The target is the heme biosynthesis protein HemY from Tissierellia bacterium.

Target sequence: MLINTTKETVDEIKKVIEEYPEEGSCVRIFLAGMGCSGPAFGLALDERGEKDLYYESEGQGFVMESSFYEEYGDFNIEYADGGYIVRPVNAPAAFNGCASCAGGCN

Starting nanobody, numbered sequentially like the target: QVQLVESGGGVVQTGDSLMLSCTVSGHTFSKLSIGWFRQTPRKQREFVAAITRIRDNTIYGNSVKGRFTVSRDNAKNMVYLRMNSLKPEDTAVYFCAVVGLPLLGGFYPETFDYWGQGTQVTVSS

This is the structural model for those sequences.
């Protein structure tokens, strides 16, 4: 499992974890719903569970269920304009999904 | 068992303001991310607004951005949706919904575990 991200994105996540340490030390990637351009993905703070794959990027831990990874593969994550953009690395060309950090179609 | 009760719905005129409330019981309120959704007879539940337990960050759907404001009162276990400059297109049943996840993103009906019964908002032209 690989999570492609930036130092800027990880720095933002670490600020949140430092301010809210009880919420978890890892970032979970999960299926949030189906958008106009296919599946849409969410992020939450969490801890590593029994069914999770773990990857550390830029000093930040990321988790996802192994069955989820088998379906969607590696991810790109970027913090921009006050929100997080979450995309599979191997998304189809038409997977220009929602740019909104609210997770809805625009 | 988590219970959500919406209130404040009603019939108003185009251009009016209205404030909805949602009272949440049966869970530690400060550990919830809370969303507002709406549904018309044409079917799909539309994301309206959310306030996360992380920094009380607020997120708005594009159709309501600039007109609606979400807020919460942890002491009263209440979340509010202030709706300004209402349009006939805002007519819908409005639902509050909650999830115990510390969300950073991903505000879809599937994400939320508990739902209220809904309150009708009707905007006359």
């Amino acid at each position: 499992m690989l999570i492609n991200t930036t130092k800027e994105t990880v720095d933002e996540i670490k600020k949140v974890i430092e301010e809210y340490p009880e919420e978890g030390s890892c970032v979970r990637i999960f299926l949030a719903g189906m958008g106009c351009s296919g599946p849409a993905f969410g992020l939450a703070l969490d801890e590593r569970g029994e069914k999770d794959l773990y990857y550390e990027s830029e000093g930040q831990g990321f988790v996802m269920e192994s069955s989820f990874y088998e379906e969607y593969g590696d991810f790109n994550i970027e913090y921009a304009d006050g929100g997080y953009i979450v995309r599979p690395v191997n998304a189809p060309a038409a997977f220009n999904g929602c740019a909104s950090c609210a997770g809805g179609c625009n | 068992q988590v219970q959500l009760v919406e209130s404040g719905g009603g019939v108003v005129q185009t251009g009016d303001s209205l404030m909805l409330s949602c009272t949440v019981s049966g869970h530690t309120f400060s550990k919830l991310s809370i969303g507002w959704f709406r549904q018309t007879p044409r079917k799909q539940r539309e994301f309206v607004a959310a306030i996360t337990r992380i920094r009380d960050n607020t997120i708005y759907g594009n159709s309501v951005k600039g007109r609606f404001t979400v807020s919460r009162d942890n002491a009263k276990n209440m979340v509010y949706l202030r709706m300004n400059s209402l349009k006939p297109e805002d007519t819908a049943v409005y639902f509050c919904a909650v999830v115990g996840l510390p969300l950073l993103g991903g505000f879809y009906p599937e994400t939320f575990d508990y739902w209220g019964q809904g309150t009708q908002v009707t905007v006359s032209s």

All structures and effects described here are computational predictions, not measurements.

## Round 1: Y108N

As a result of Y108N, predicted affinity decreases. In the starting design, our first baseline, Tyr108 of the binder's CDR3 loop lies against the target's Ala32, Ala40 and Gly103. Such small residues leave a surface that a broad ring can cover, and the short, polar asparagine probably cannot. The variant has no reliable binding pose, and we keep tyrosine.

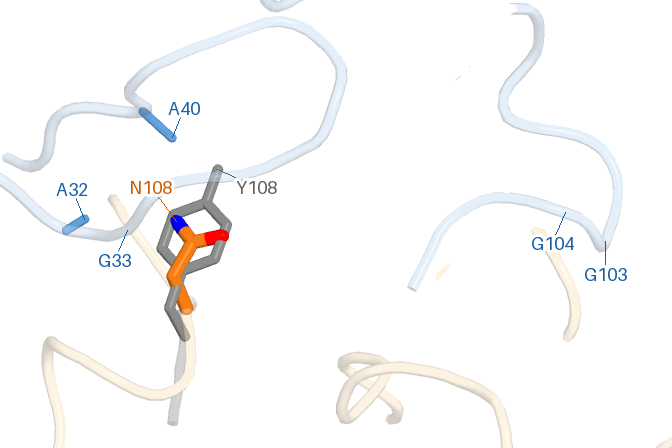
Y108N near target Ala32, Ala40 and Gly103, with the old side chain gray, the new one orange and target residues blue. In every panel, a dashed line is a polar contact in that particular model; the text counts only contacts that most of the models share.

## Round 2: P102S

Checked in silico, P102S looks like a downgrade. Pro102 in CDR3 rests against the target's Glu23 and Leu45 and makes a backbone hydrogen bond with Leu45. Serine could form the same bond, but the model cannot place this variant with confidence. Proline's ring may be holding the loop in a shape that fits, so it stays.

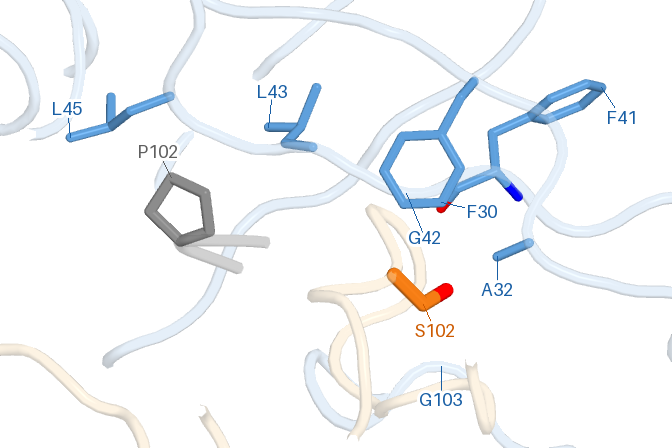
P102S overlaid on the baseline pose, near target Phe30, Leu43 and Leu45.

## Round 3: L103I+F107L+T111G

For the L103I+F107L+T111G variant, predicted affinity declines sharply. In the baseline's CDR3, Leu103 contacts the target's Phe30, Thr111 hydrogen-bonds to the backbone of target Ala32, and Phe107 has no consistent partner. Glycine removes the threonine hydroxyl, while isoleucine moves a branch closer to the backbone. With no dependable pose and the mutations made together, we cannot assign the blame, and we discard the set.

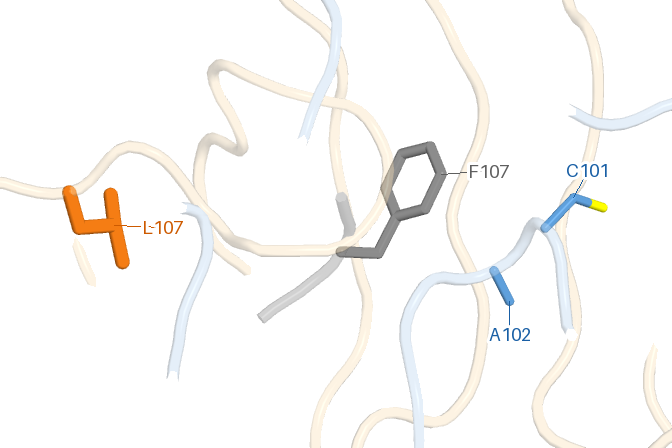
F107L overlaid on the baseline pose, near target Cys101 and Ala102.

## Round 4: G106S

G106S lowers predicted affinity. Gly106 in CDR3 only grazes the target's Ala32, Phe41 and Gly42, so lost contacts hardly explain why the variant's pose becomes uncertain. Glycine fits tight spaces and adopts backbone angles that other residues resist, and either property could matter here. The baseline stands.

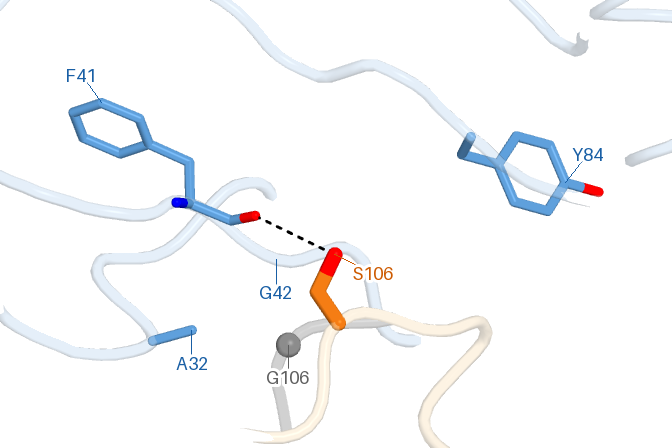
G106S beside target Ala32, Phe41, Gly42 and Tyr84.

## Round 5: Y108F+E110K+T111I

In silico, Y108F+E110K+T111I looks like a step down. These CDR3 mutations remove the hydroxyl from Tyr108, reverse the charge of Glu110 beside the target's Gly33, and take away the group Thr111 uses to bond with target Ala32. No trustworthy pose emerges. Keeping an aromatic ring at 108 is not enough to carry this combination, though we cannot say which change hurts. None is kept.

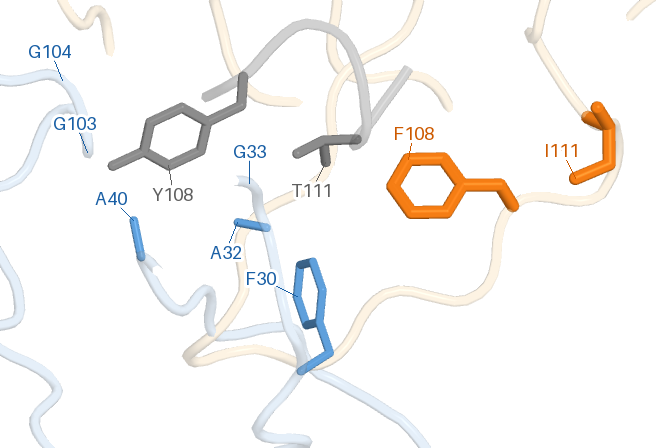
Y108F and T111I overlaid on the baseline pose, near target Phe30, Ala32, Gly33 and Ala40.

## Round 6: P102L+L103M+T111S

With P102L+L103M+T111S, modelled affinity falls steeply. The binder's contacts with target Leu45, Phe30 and Ala32 are all altered at once, and the complex no longer has a well-defined pose. Methionine stays hydrophobic and serine keeps a hydroxyl, so losing proline is a reasonable suspect given round 2. This round does not isolate it, and we drop the whole set.

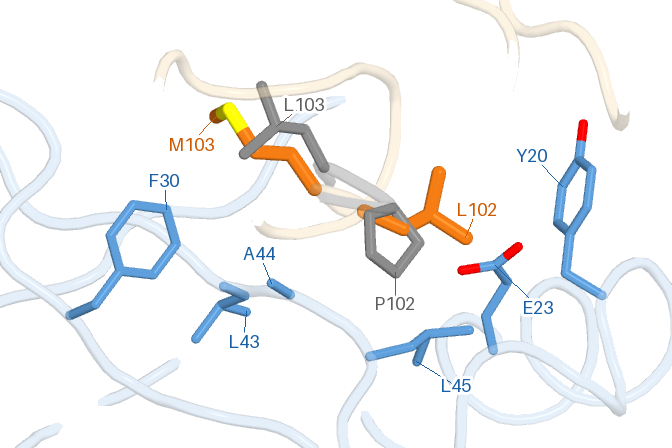
P102L and L103M near target Glu23, Phe30 and Leu45.

## Round 7: E110L

As a result of E110L, predicted affinity decreases greatly. The binder's Glu110 lies against target Gly33 and has no salt bridge to lose, yet the leucine variant cannot be placed reliably. That modest contact does not explain so large an effect. We keep glutamate.

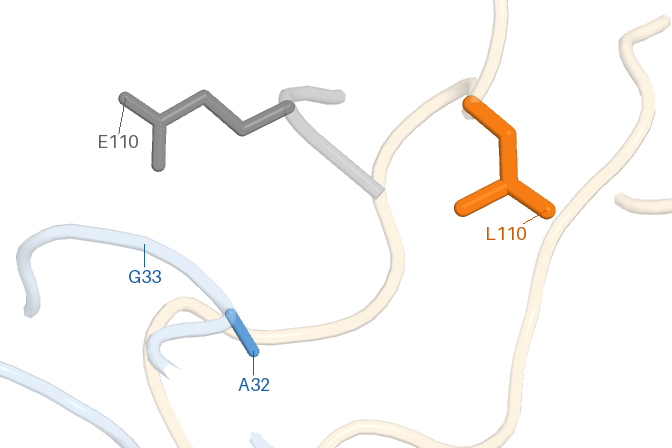
E110L overlaid on the baseline pose, beside target Ala32 and Gly33.

## Round 8: L101R

Checked computationally, L101R looks like an upgrade. Leu101 in CDR3 only skims the target's Phe30, whereas arginine settles against both Phe30 and Ala44 on the target's strands. Its long side chain offers reach, and its flat, charged tip suits aromatic neighbors. It also comes close to the target's positive Arg28, but the added packing apparently outweighs any repulsion. L101R enters the baseline.

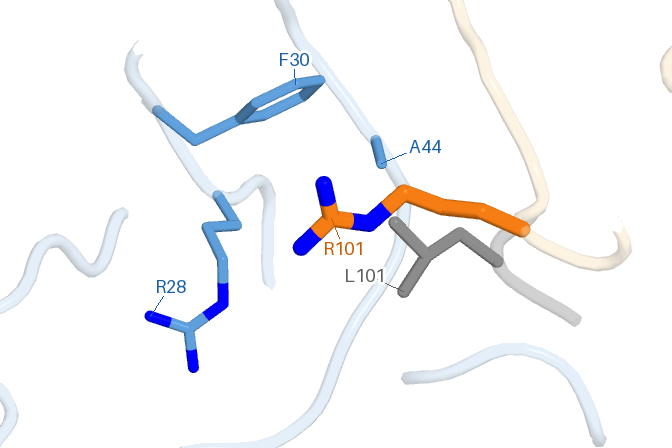
L101R among target Arg28, Phe30 and Ala44.

## Round 9: E110L

For E110L on the baseline that now carries Arg101, predicted affinity holds steady. Where glutamate contacts target Gly33, leucine spreads across Leu31, Ala32 and Gly33 and makes a backbone hydrogen bond with Ala32. The pose also shifts, so the new contacts may be offset elsewhere. Comparison with round 7 shows that a mutation's predicted effect can depend on its background. With nothing gained, Glu110 stays.

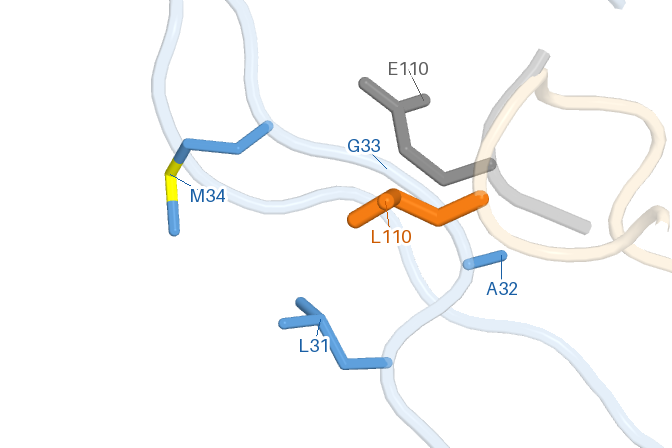
E110L alongside target Leu31, Ala32, Gly33 and Met34.

## Round 10: R55S+R101P+T111V

R55S+R101P+T111V brings a large drop in predicted affinity. Arg55 in CDR2 forms salt bridges with Glu12 and Glu19 on a target helix and leans on Tyr20, and serine has neither the charge nor the length to replace it. Proline at 101 gives up the arginine that reaches target Phe30 and Ala44, and valine at 111 cannot offer a side-chain hydrogen bond to Ala32. Any of these could account for the unresolved pose, and the baseline is unchanged.

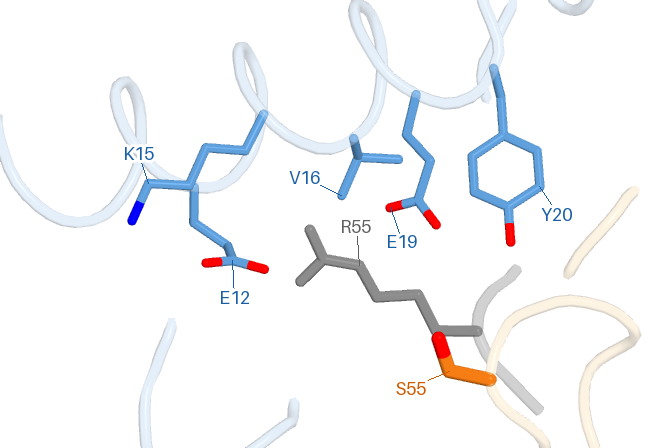
R55S overlaid on the baseline pose, near target Glu12, Glu19 and Tyr20.

## Round 11: P102T

In silico, P102T looks like a weaker binder. Threonine preserves proline's contacts with target Glu23 and Leu45, including the backbone bond, and adds a hydrogen bond to Glu23. Elsewhere, the binder's Ile54 picks up target Val16, but Arg101 loses Phe30 and Leu104 loses Leu45. This suggests that proline helps position its neighbors, a job that an extra hydrogen bond does not replace. We keep Pro102.

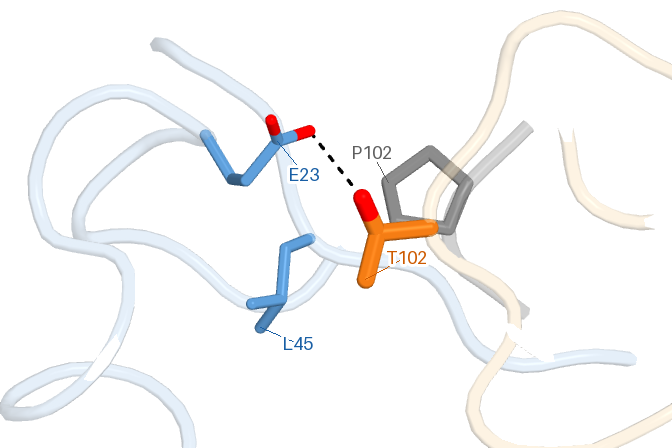
P102T beside target Glu23 and Leu45.

## Round 12: I54L

For the I54L variant, predicted affinity improves. In the baseline, Ile54 of CDR2 contacts the target's Tyr20. Leucine reaches Val16 and Leu45 as well, and the binder's Leu104 also gains contact with Val16. Leucine is the same size as isoleucine but branches farther from the backbone, which seems to suit this hydrophobic patch between helix and strand. We carry I54L forward.

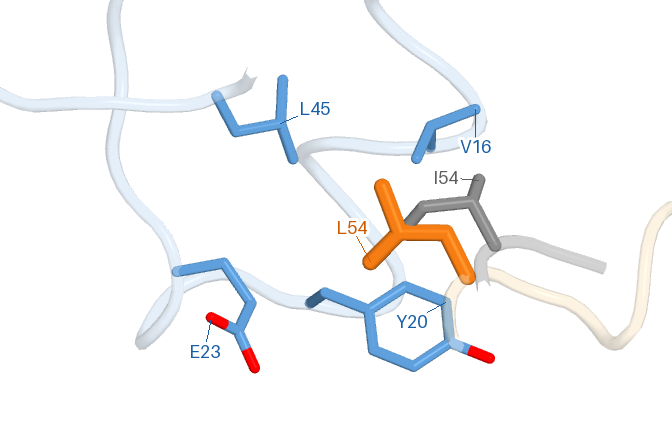
I54L near target Val16, Tyr20 and Leu45.

## Round 13: Y108Q

As a result of Y108Q, computed affinity decreases. The binder's tyrosine covers target Ala32 and Ala40, while glutamine retains only Ala40. Together with the asparagine of round 1, this suggests that a polar amide is a poor substitute for a ring broad enough to span both alanines. Tyr108 remains.

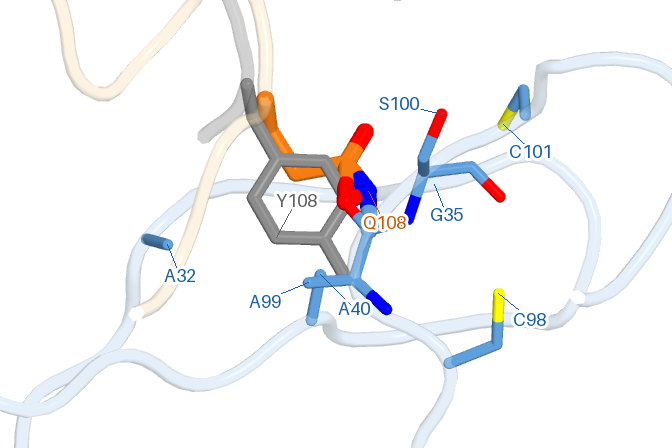
Y108Q near target Ala32, Ala40 and Cys101.

## Round 14: L104K

Checked in silico, L104K looks like a major downgrade. Leu104 in CDR3 nestles among the target's Val16, Val27, Leu43, Leu45 and Tyr84, and its backbone hydrogen-bonds to Leu43. Lysine would bring a charge into this oily pocket, where giving up its surrounding water is probably costly. The model finds no convincing pose, and we keep leucine.

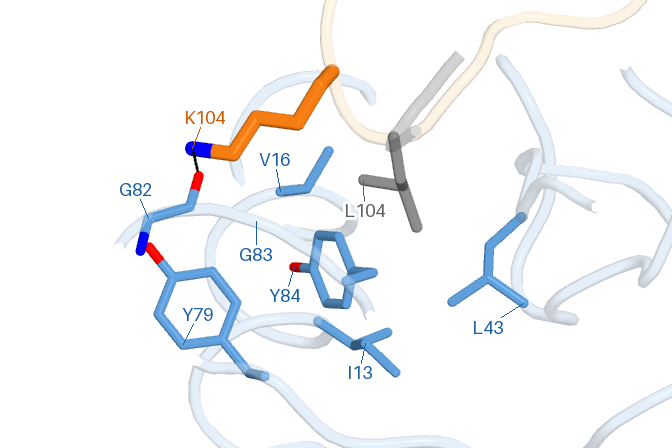
L104K near target Val16, Leu43 and Tyr84.

## Round 15: R53S

With R53S, predicted affinity is essentially unchanged. Arg53 in CDR2 forms a salt bridge with target Glu23, whereas serine merely brushes Tyr20. Salt bridges often contribute little when water can satisfy both partners nearly as well, and that may be the case here. The baseline keeps Arg53, although it appears dispensable.

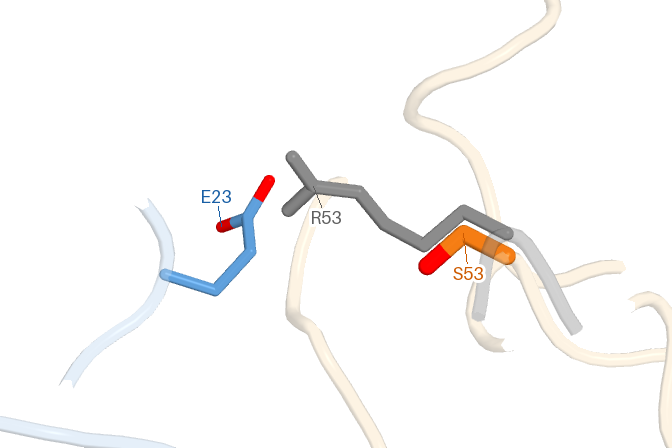
R53S near target Glu23.

## Round 16: N57I+L103M+G105S

N57I+L103M+G105S increases predicted affinity. The mutated positions keep much the same contacts: Ile57 in CDR2 is only just in touch with target Gly82, Met103 takes over leucine's place against Phe30, and Ser105 preserves the backbone hydrogen bond with Leu43. Elsewhere, the binder's Arg55 recovers its salt bridge with target Glu12, which the previous baseline lacks. A subtle adjustment of the loops could be responsible, but no single mutation can take the credit. The whole set joins the baseline.

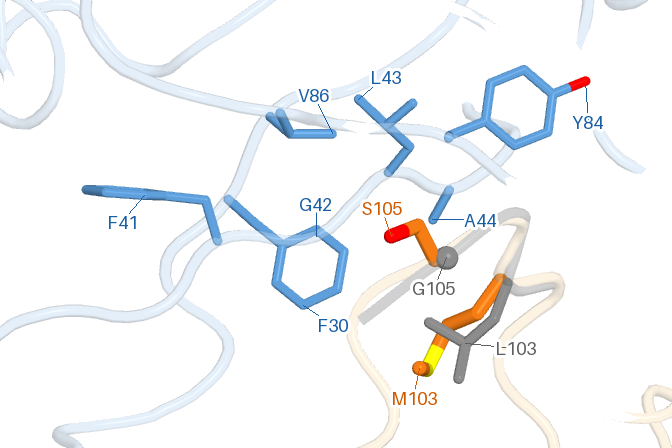
G105S and L103M near target Phe30, Gly42, Leu43 and Tyr84.

## Round 17: P102L

In silico, P102L looks like a much weaker binder. Leucine keeps the contacts with target Glu23 and Leu45, retains the backbone bond and also reaches Tyr20. However, the binder's Leu54 loses its contact with Leu45. Serine, threonine and leucine have each fallen short here, which points to proline's rigid, compact shape as the useful feature. Pro102 stays.

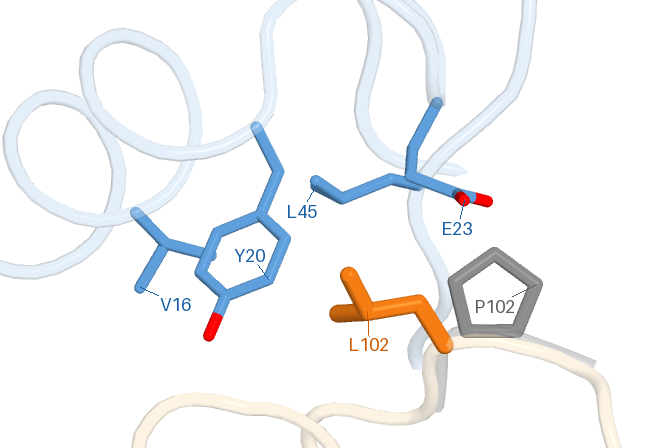
P102L among target Val16, Tyr20, Glu23 and Leu45.

## Round 18: L54Q+R101K+E110D

For the L54Q+R101K+E110D variant, predicted affinity declines sharply. Gln54 still meets target Val16 and Tyr20 but loses Leu45. Lys101 keeps Ala44 and is no longer close to Arg28, but it loses Phe30. Asp110 contacts Gly33 as glutamate does, while the binder's Arg55 loses its salt bridge with Glu12. Thinner coverage of the hydrophobic surface is a plausible cause, though the effects cannot be separated. We discard the set.

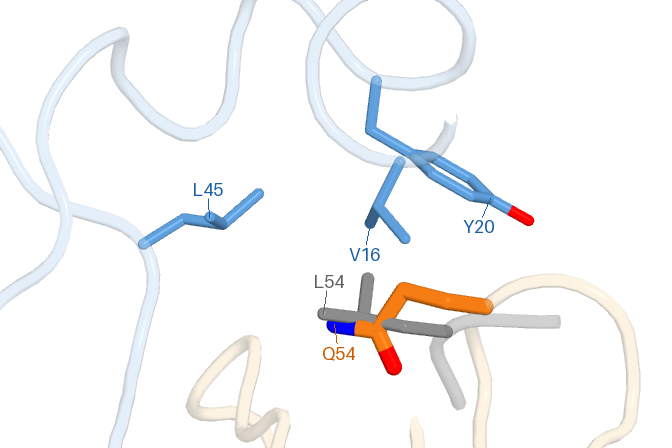
L54Q near target Val16, Tyr20 and Leu45.

## Round 19: L54I+R55G+M103L

As a result of L54I+R55G+M103L, predicted affinity decreases greatly. The reversions to Ile54 and Leu103 preserve those positions' contacts. Gly55 keeps the backbone hydrogen bond to target Tyr20, but loses the side-chain contact with it and the salt bridges with Glu12 and Glu19.

Elsewhere, the binder's Ser105 and Thr111 gain hydrogen bonds to the backbones of target Tyr84 and Ala32, while Arg101, Leu104 and Thr111 lose packing against Ala44, Val16 and Ala32, respectively. Removing Arg55 is the likeliest cause, although it is not tested alone. The baseline stands.

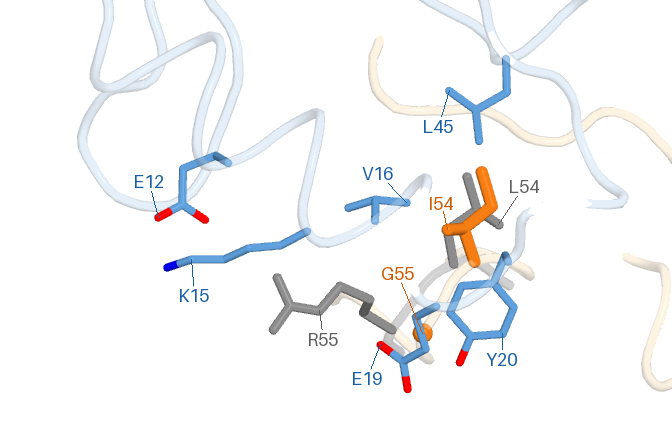
L54I and R55G near target Glu12, Val16, Glu19, Tyr20 and Leu45.

## What the predictions favor

The best design is the baseline from round 16, which carries I54L+N57I+L101R+L103M+G105S. It is predicted to bind far better than the starting nanobody, with a confidently modelled interface.

Final sequence: QVQLVESGGGVVQTGDSLMLSCTVSGHTFSKLSIGWFRQTPRKQREFVAAITRLRDITIYGNSVKGRFTVSRDNAKNMVYLRMNSLKPEDTAVYFCAVVGRPMLSGFYPETFDYWGQGTQVTVSS

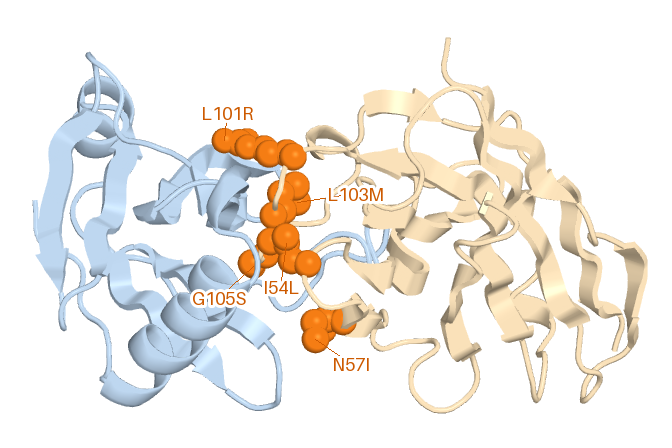
The final complex, with the target pale blue, the binder pale orange and side chains that differ from the start as orange spheres.

The predictions favor a binder that covers the hydrophobic patch around target Val16, Tyr20, Leu43, Leu45 and Tyr84, with leucine at binder positions 54 and 104. The CDR3 backbone pairs with target Leu43 and Leu45, and proline at 102 and glycine at 106 appear to support that fit. Across the target's strands, the preferred arrangement has arginine at 101 reaching Phe30 and Ala44, a hydrophobic side chain at 103 against Phe30, and tyrosine at 108 spanning Ala32 and Ala40.

On the helix, the models favor keeping the binder's Arg55 opposite Glu12 and Glu19, and keeping Thr111 beside the strand residue Ala32 also looks prudent. Both conclusions rest on combined mutations. Arg53 matters less, and the tolerance of position 110 depends on the background.

The changes to avoid are a charge at 104, a polar amide at 108, serine at 106 and replacement of Pro102. On this target, a new contact at the mutated residue can come with lower predicted affinity when its neighbors lose their hydrophobic packing.